The binding site on the small ribosomal subunit protein bS20, from the Bacteroidota/Chlorobiota group, poses a mixed chemical problem. Its helices carry many arginines and lysines, interspersed with asparagines and nonpolar side chains, so a binder must accommodate charge, hydrogen bonding and hydrophobic surface close together. The binder here is a 118-residue nanobody. All structures and binding effects described below come from computation, and none has been measured.

Target sequence: MPQHVSAEKRVRQTARRRARNRFNKVMMRNALKAVNTAATKDELAENIRQATRILDRLATKGLIHKNFAANRKSKMAHKLAAMAA

Starting nanobody: QVQLQESGGGLVQAGGSLRLSCAASAAPISRYNVGWYRQAPGKERAAAAAATVGGGTSAADSVKGRFTISRDNAKNTVYLQMNSLKPEDTAVYYCAAQLVDDIDNLYWGQGTQVTVSS

Structure prediction before any mutation:
Amino acid sequence: MPQHVSAEKRVRQTARRRARNRFNKVMMRNALKAVNTAATKDELAENIRQATRILDRLATKGLIHKNFAANRKSKMAHKLAAMAA
Amino acid sequence: QVQLQESGGGLVQAGGSLRLSCAASAAPISRYNVGWYRQAPGKERAAAAAATVGGGTSAADSVKGRFTISRDNAKNTVYLQMNSLKPEDTAVYYCAAQLVDDIDNLYWGQGTQVTVSS
């Protein structure tokens, strides 16, 4: 039955999408953690670049709100500016 | 595209240790965010541990302090060190990888069974 096959395909596609979305949010969380634990200004700057990349991608895909991404980027920019040279 | 093959699963007594390996091929694993996921019978596949390309790591609260993800880029392999194993850790463990710039594609291995007896 085409409907039966389509229903099973939909279940598998939904499960894969949910797993991918959870994976992406875990990666975002890990990237933000790396910013908070950076020991040098160079490390902080690189970690901010990586966190910004994933924040922007997730916001574009609608997995996080654009305001959340903007707020995190603002916080990271202030952290970098406050860090001694 | 990257291909992943898990190994190292098996039967182990509670309190024991096991090290899972995930051999990557067809692409350098150093370019990928990686993770270990597990699926117990009747449950959804859930994250156990994850590592970004930049080195940030995490572990699920239920395994924190017991499981450690690592990678060896020279051997193109990702590891999961599992210590102080409990019967509730029994599951099929999957390696997962995602290219940093391609968040729409998540690649999985075939899985390796871990069974922890009491």

Residues are numbered sequentially along each chain, not by an antibody scheme. Mutations always refer to the binder, and each variant is built on and compared with the working design, the best one so far.

## Variant 1: D104L

D104L, in CDR3, gives a predicted loss of binding. The aspartate forms a salt bridge with target K61, and its backbone hydrogen-bonds to target R20. Leucine cannot pair with a lysine's charge, which may explain the loss, although the variant cannot be placed reliably enough to describe its contacts.

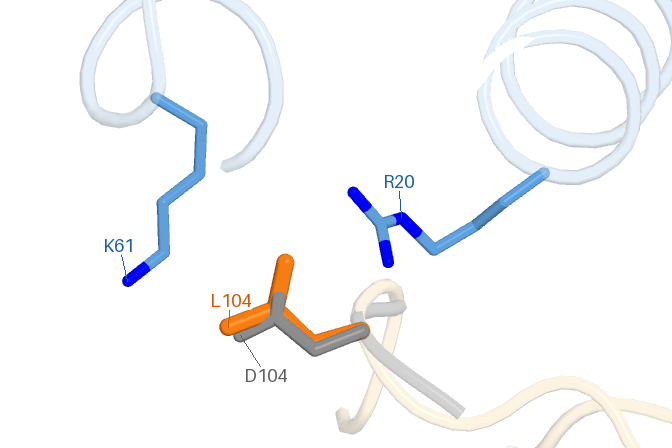
D104L beside target R20 and K61, with the old side chain in gray, the new one in orange and target residues in blue. Only one of the repeated predictions is pictured each time, with dashes for its possible hydrogen bonds; the text goes by what most predictions agree on, which may be fewer bonds.

## Variant 2: G35D and I103R

With G35D in CDR1 and I103R in CDR3, computed binding falls sharply. Binder G35 grazes target F23, while I103 rests against target N24, R57, L58 and K61 and makes a backbone hydrogen bond to N24. The new pose is uncertain. Either an acid beside the aromatic ring or an arginine among basic residues could be responsible.

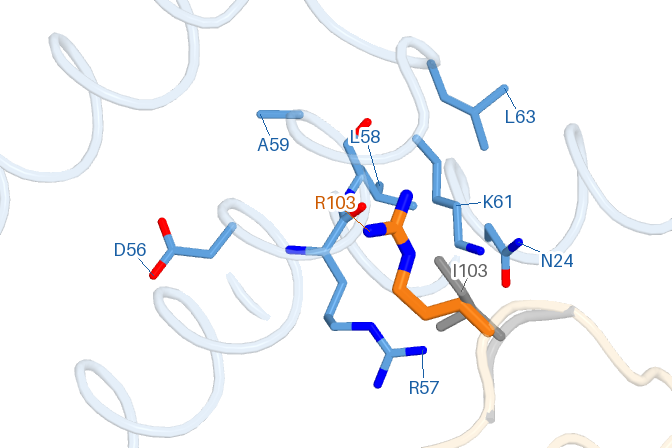
I103R laid onto the earlier design's pose, with target residues including N24, R57, L58 and K61.

## Variant 3: G56F and I103K

Combining G56F in CDR2 with I103K is predicted to be strongly deleterious. Binder G56 lies at the edge of target N30, and no dependable model shows where the phenylalanine goes. A positive charge again replaces I103, suggesting repulsion from target R57 and K61, but neither variant tests that mutation alone.

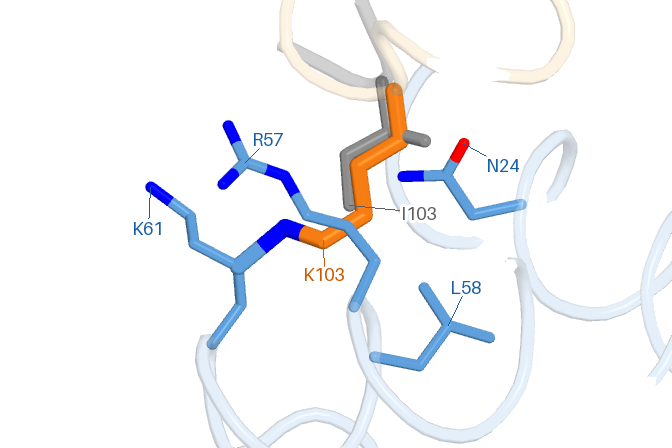
I103K with target N24, R57, L58 and K61.

## Variant 4: Q98G

The modelled interaction gets stronger with Q98G in CDR3. The glutamine contacts target F23 and hydrogen-bonds to target N24, whereas glycine only brushes F23. Binder A50 now reaches target M27 and binder V100 meets target R53 and I54, although the salt bridge from binder E44 to target R22 is lost. Removing the glutamine may let neighboring residues settle more favorably. This variant becomes the working design.

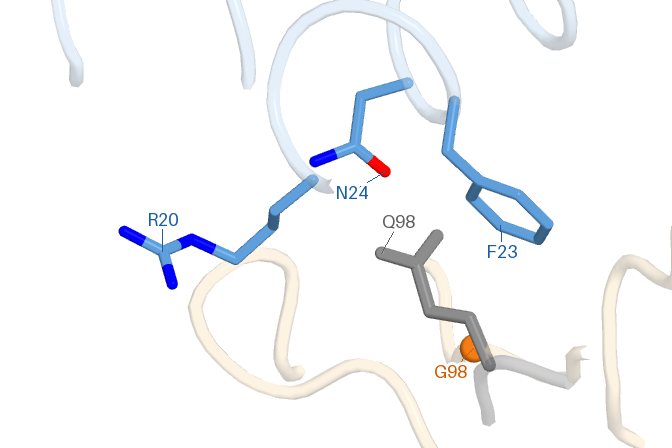
Q98G with target R20, F23 and N24.

## Variant 5: G56D and D104S

Computed binding goes down when G56D accompanies D104S. The new D56 contacts target A34, and binder T52 loses target M27. S104 keeps the backbone hydrogen bond to target R20 but gives up the salt bridge with K61. That missing charge pair is a plausible cause, though G56D may contribute.

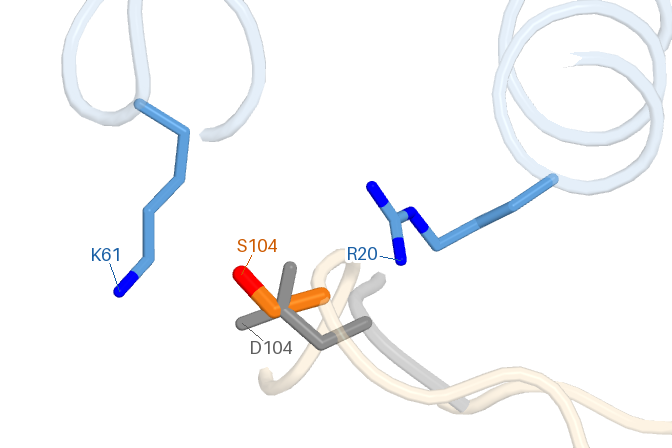
D104S with target R20 and K61.

## Variant 6: D101L

D101L, in CDR3, produces a large predicted loss. In the working design this aspartate forms salt bridges with target R53 and R57. The leucine variant has no well-defined placement, but because the mutation is made alone, it suggests that these arginines need an acidic partner here.

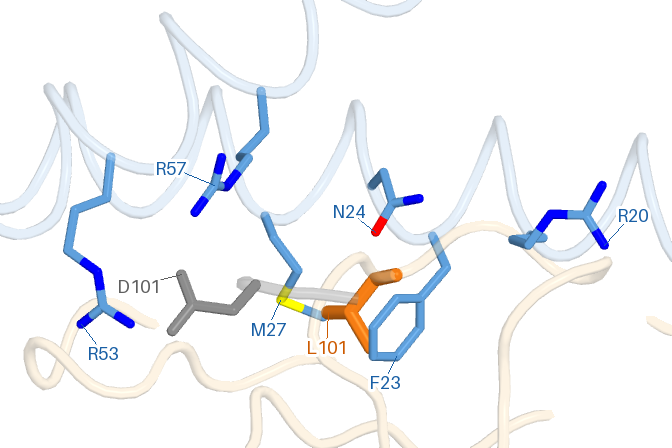
D101L laid onto the earlier design's pose, with target residues including R53 and R57.

## Variant 7: V34L and S58Q

V34L in CDR1 and S58Q in CDR2 make the modelled interaction much weaker. Binder position 34 remains marginal to target F23 and M27. Q58 touches target N30 without the serine's hydrogen bond, and binder T57 loses its backbone hydrogen bond to target K33. Framework Y37 gains a hydrogen bond to the F23 backbone. The longer side chains may disturb the seating of CDR2, but their effects cannot be separated.

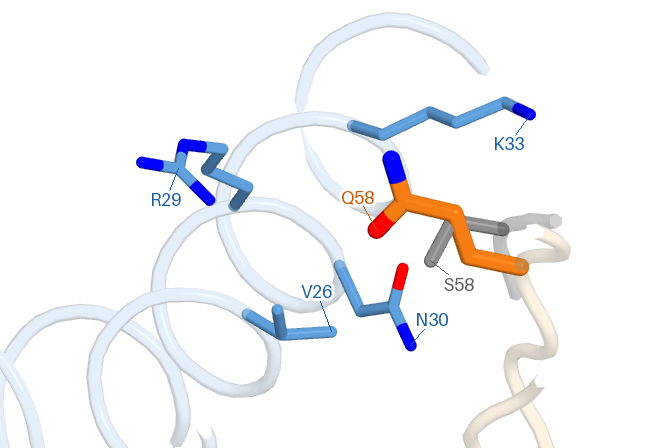
S58Q with target V26, R29, N30 and K33.

## Variant 8: T57V and L106Y

The pairing of T57V in CDR2 with L106Y in CDR3 is also predicted to be highly deleterious. T57 bonds to target K33 through its backbone, which valine could in principle preserve, and L106 lies against target R20 and F23. Tyrosine may be too bulky there, but the pose is too uncertain to assign a cause.

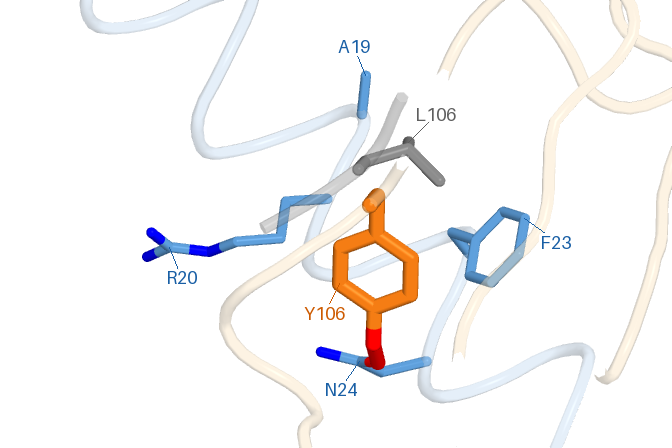
L106Y with target A19, R20, F23 and N24.

## Variant 9: G56V

G56V brings a predicted gain. Where glycine only skims target N30, valine sits against N30, K33 and A34. Binder A50 and T52 both lose contact with target M27, but the compact nonpolar side chain appears to cover enough new helix surface to compensate. G56V joins Q98G in the working design.

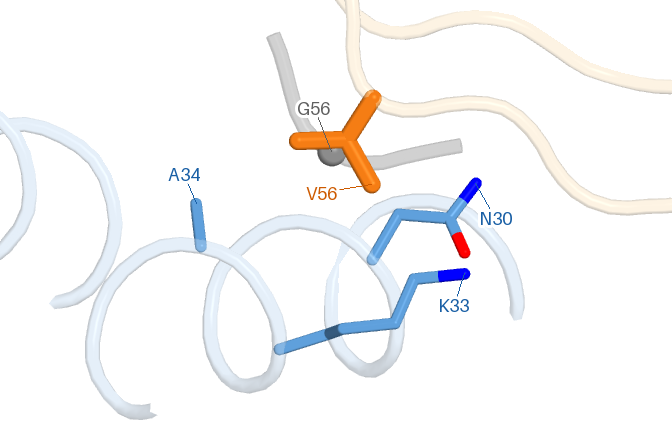
G56V with target N30, K33 and A34.

## Variant 10: S58G

Computed binding drops steeply with S58G. The serine's hydrogen bond to target N30 gives way to a glancing contact, and binder T52 also loses N30. With threonine at position 52, the serine therefore seems to help hold CDR2 against the helix.

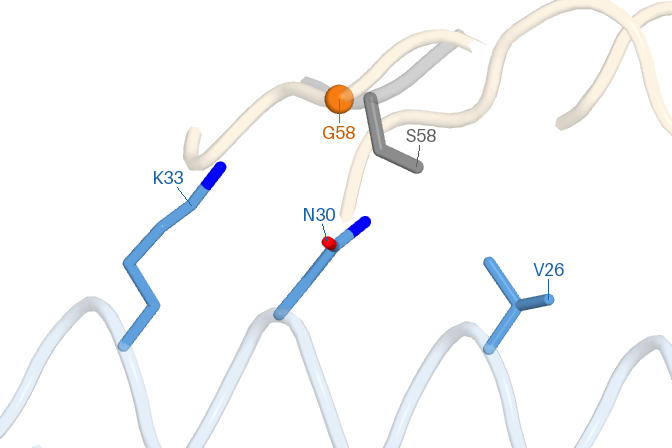
S58G with target V26, N30 and K33.

## Variant 11: D104L

D104L, now in the updated working design, again weakens the modelled interaction. This time its contacts can be read: leucine makes a backbone hydrogen bond to target R20 and touches target K61, but the salt bridge is gone. Together with the earlier leucine and serine variants, this suggests that K61 is better served by a charge partner than by simple contact.

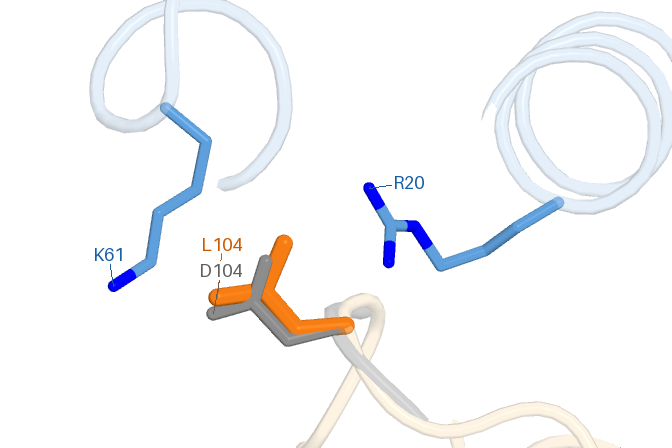
D104L with target R20 and K61.

## Variant 12: T52L and G98I

T52L in CDR2 together with G98I in CDR3 gives a predicted loss. L52 exchanges target N30 for M27 and A31, and I98 makes fuller contact with target F23. Binder A50 gains target M27 and L106 gains target A19. However, binder N33 leaves F23, E44 loses a salt bridge with target R18, and T57 loses its bond to target K33, which now lies near the like charge of binder K64. These shifts may outweigh the added nonpolar contact, and neither mutation can be blamed individually.

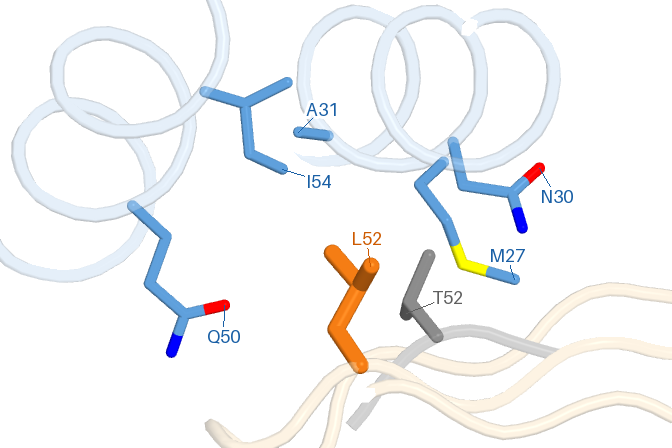
T52L with target M27, N30, A31, Q50 and I54.

## Variant 13: N33D

N33D, in CDR1, is predicted to be deleterious. Both side chains contact target F23 and M27, and binder Y37 gains a hydrogen bond to the F23 backbone, so the contacts alone do not explain the result. A likely cost is desolvating a carboxylate against nonpolar residues, even on a positively charged target.

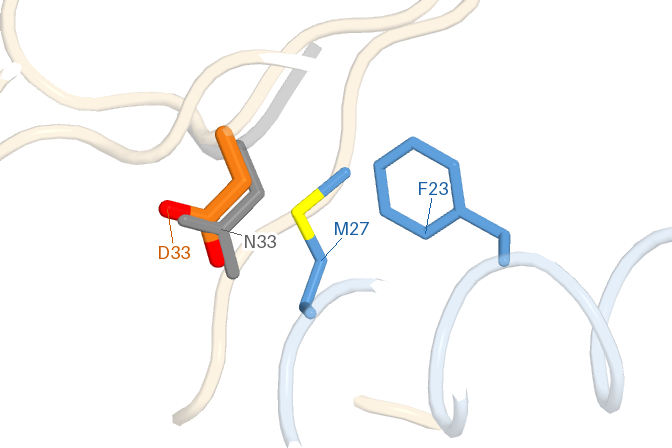
N33D with target F23 and M27.

## Variant 14: T52L and S58G

Computed binding goes up when T52L and S58G are combined. L52 again moves from target N30 to M27 and A31, binder A50 gains M27, and G58 gives up the hydrogen bond to N30. The binder also loses the contacts of E44 with target R18, T57 with target K33 and W108 with target A19, while its K64 approaches K33.

Since S58G alone causes a large predicted loss in the same background, T52L accounts for the reversal. Leucine may supply a hydrophobic anchor that replaces the polar one, with glycine perhaps giving the loop room to adjust. Both mutations enter the working design.

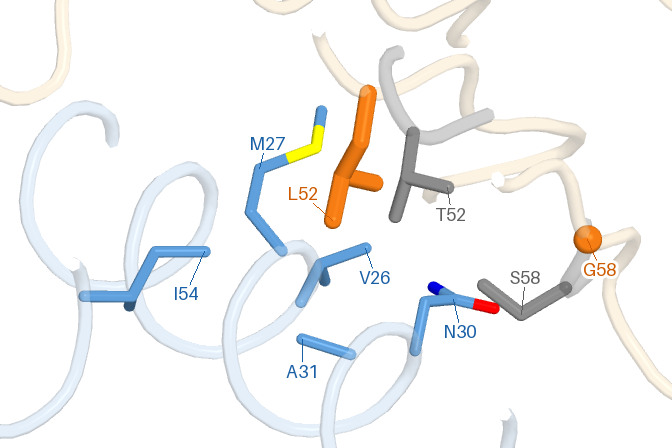
T52L and S58G with target V26, M27, N30, A31 and I54.

## Variant 15: V56G and G98Q

Restoring the starting residues with V56G and G98Q makes the modelled interaction far weaker. Binder position 56 loses its hold on target N30 and A34, although L52 picks up N30. Q98 recovers its contact with target F23 and hydrogen bond to N24, but binder V100 loses target I54 and D104 loses its backbone bond to target R20. The result agrees with the earlier predicted gains at both positions without showing which matters more.

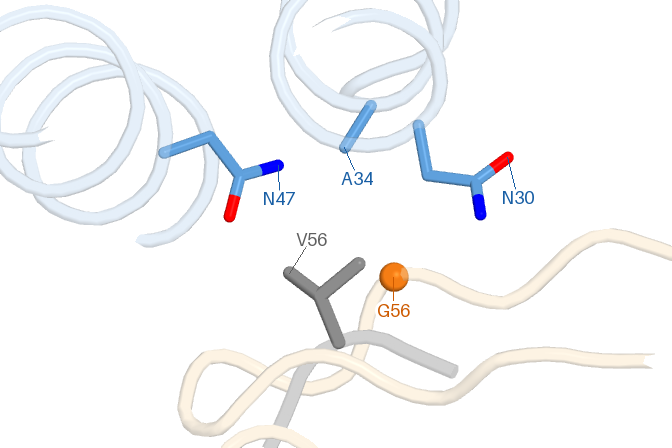
V56G with target N30, A34 and N47.

## Variant 16: A50Y and V100D

A large predicted loss follows from A50Y in CDR2 and V100D in CDR3. Y50 hydrogen-bonds to target N30 in place of the alanine's contact with M27. D100 stays against target R53 and I54 and forms a salt bridge with R53, but loses the valine's contact and backbone hydrogen bond with target R57. Binder D101 meanwhile loses its own bridge to R53. The new acid thus seems merely to take over an existing partner while placing charge beside I54, and the bulky tyrosine may add to the cost.

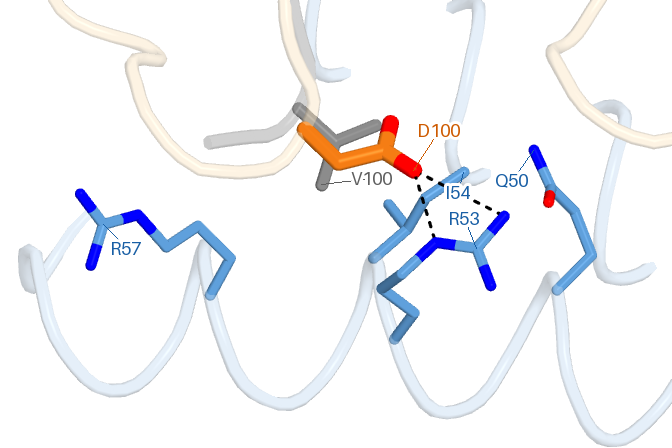
V100D with target Q50, R53, I54 and R57.

## Variant 17: G35A and G98I

G35A with G98I is predicted to be beneficial. Both glycines only brush target F23, whereas alanine and isoleucine fit against it. Framework A47 gains target V26, while binder V100 loses its packing with target R53 and I54. Fuller enclosure of the aromatic ring is a reasonable explanation, but the credit belongs to the pair, especially as G98I also appears in a predicted loss in variant 12. Both mutations are kept.

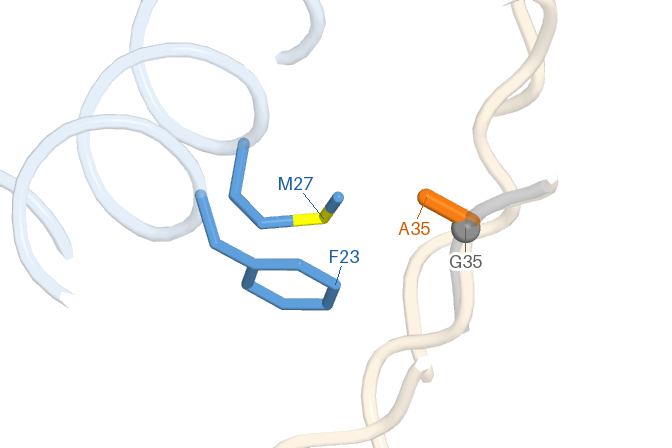
G35A with target F23 and M27.

## The final design

Variant 17 is the best design overall, carrying G35A, T52L, G56V, S58G and Q98I relative to the start. Its predicted binding is far stronger than that of the starting nanobody, and its interface is modelled with confidence.

Final nanobody: QVQLQESGGGLVQAGGSLRLSCAASAAPISRYNVAWYRQAPGKERAAAAAALVGGVTGAADSVKGRFTISRDNAKNTVYLQMNSLKPEDTAVYYCAAILVDDIDNLYWGQGTQVTVSS

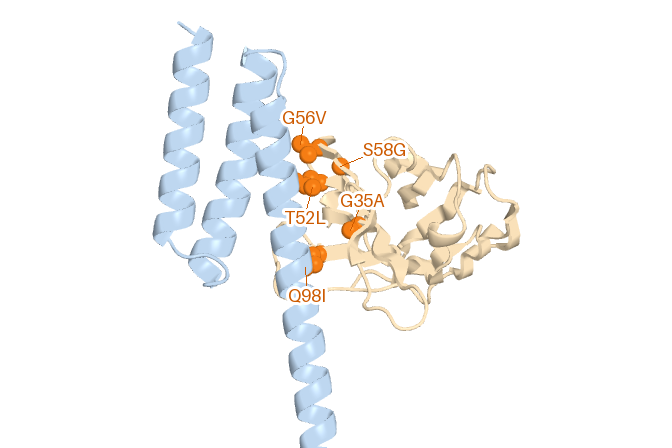
The final complex, with the target in pale blue, the binder in pale orange and side chains that differ from the start as orange spheres.

## What the target wants from a binder

The predictions favor mostly nonpolar, modestly sized side chains around target F23 and M27. Binder N33, A35, Y37, A96, I98 and L106 surround F23, while N33, A50 and L52 cover M27. Further along the helix, valine suits binder position 56 against target N30 and A34. Glycine at position 58 is favored only alongside L52; with T52, the serine is preferred.

On the basic part of the site, the predictions favor acids at specific positions: binder D101 for target R57 and D104 for target K61. Between them, nonpolar I103 lies against target N24, R57 and K61, and the backbones of binder V100, I103 and D104 bond to target R57, N24 and R20, respectively.

The models argue against removing either acid, introducing one at binder position 33, or keeping glutamine at 98 for its hydrogen bond. Positive charge at 103, acids at 35, 56 or 100, and aromatic residues at 50, 56 or 106 also look unfavorable, though each is tested only alongside another mutation.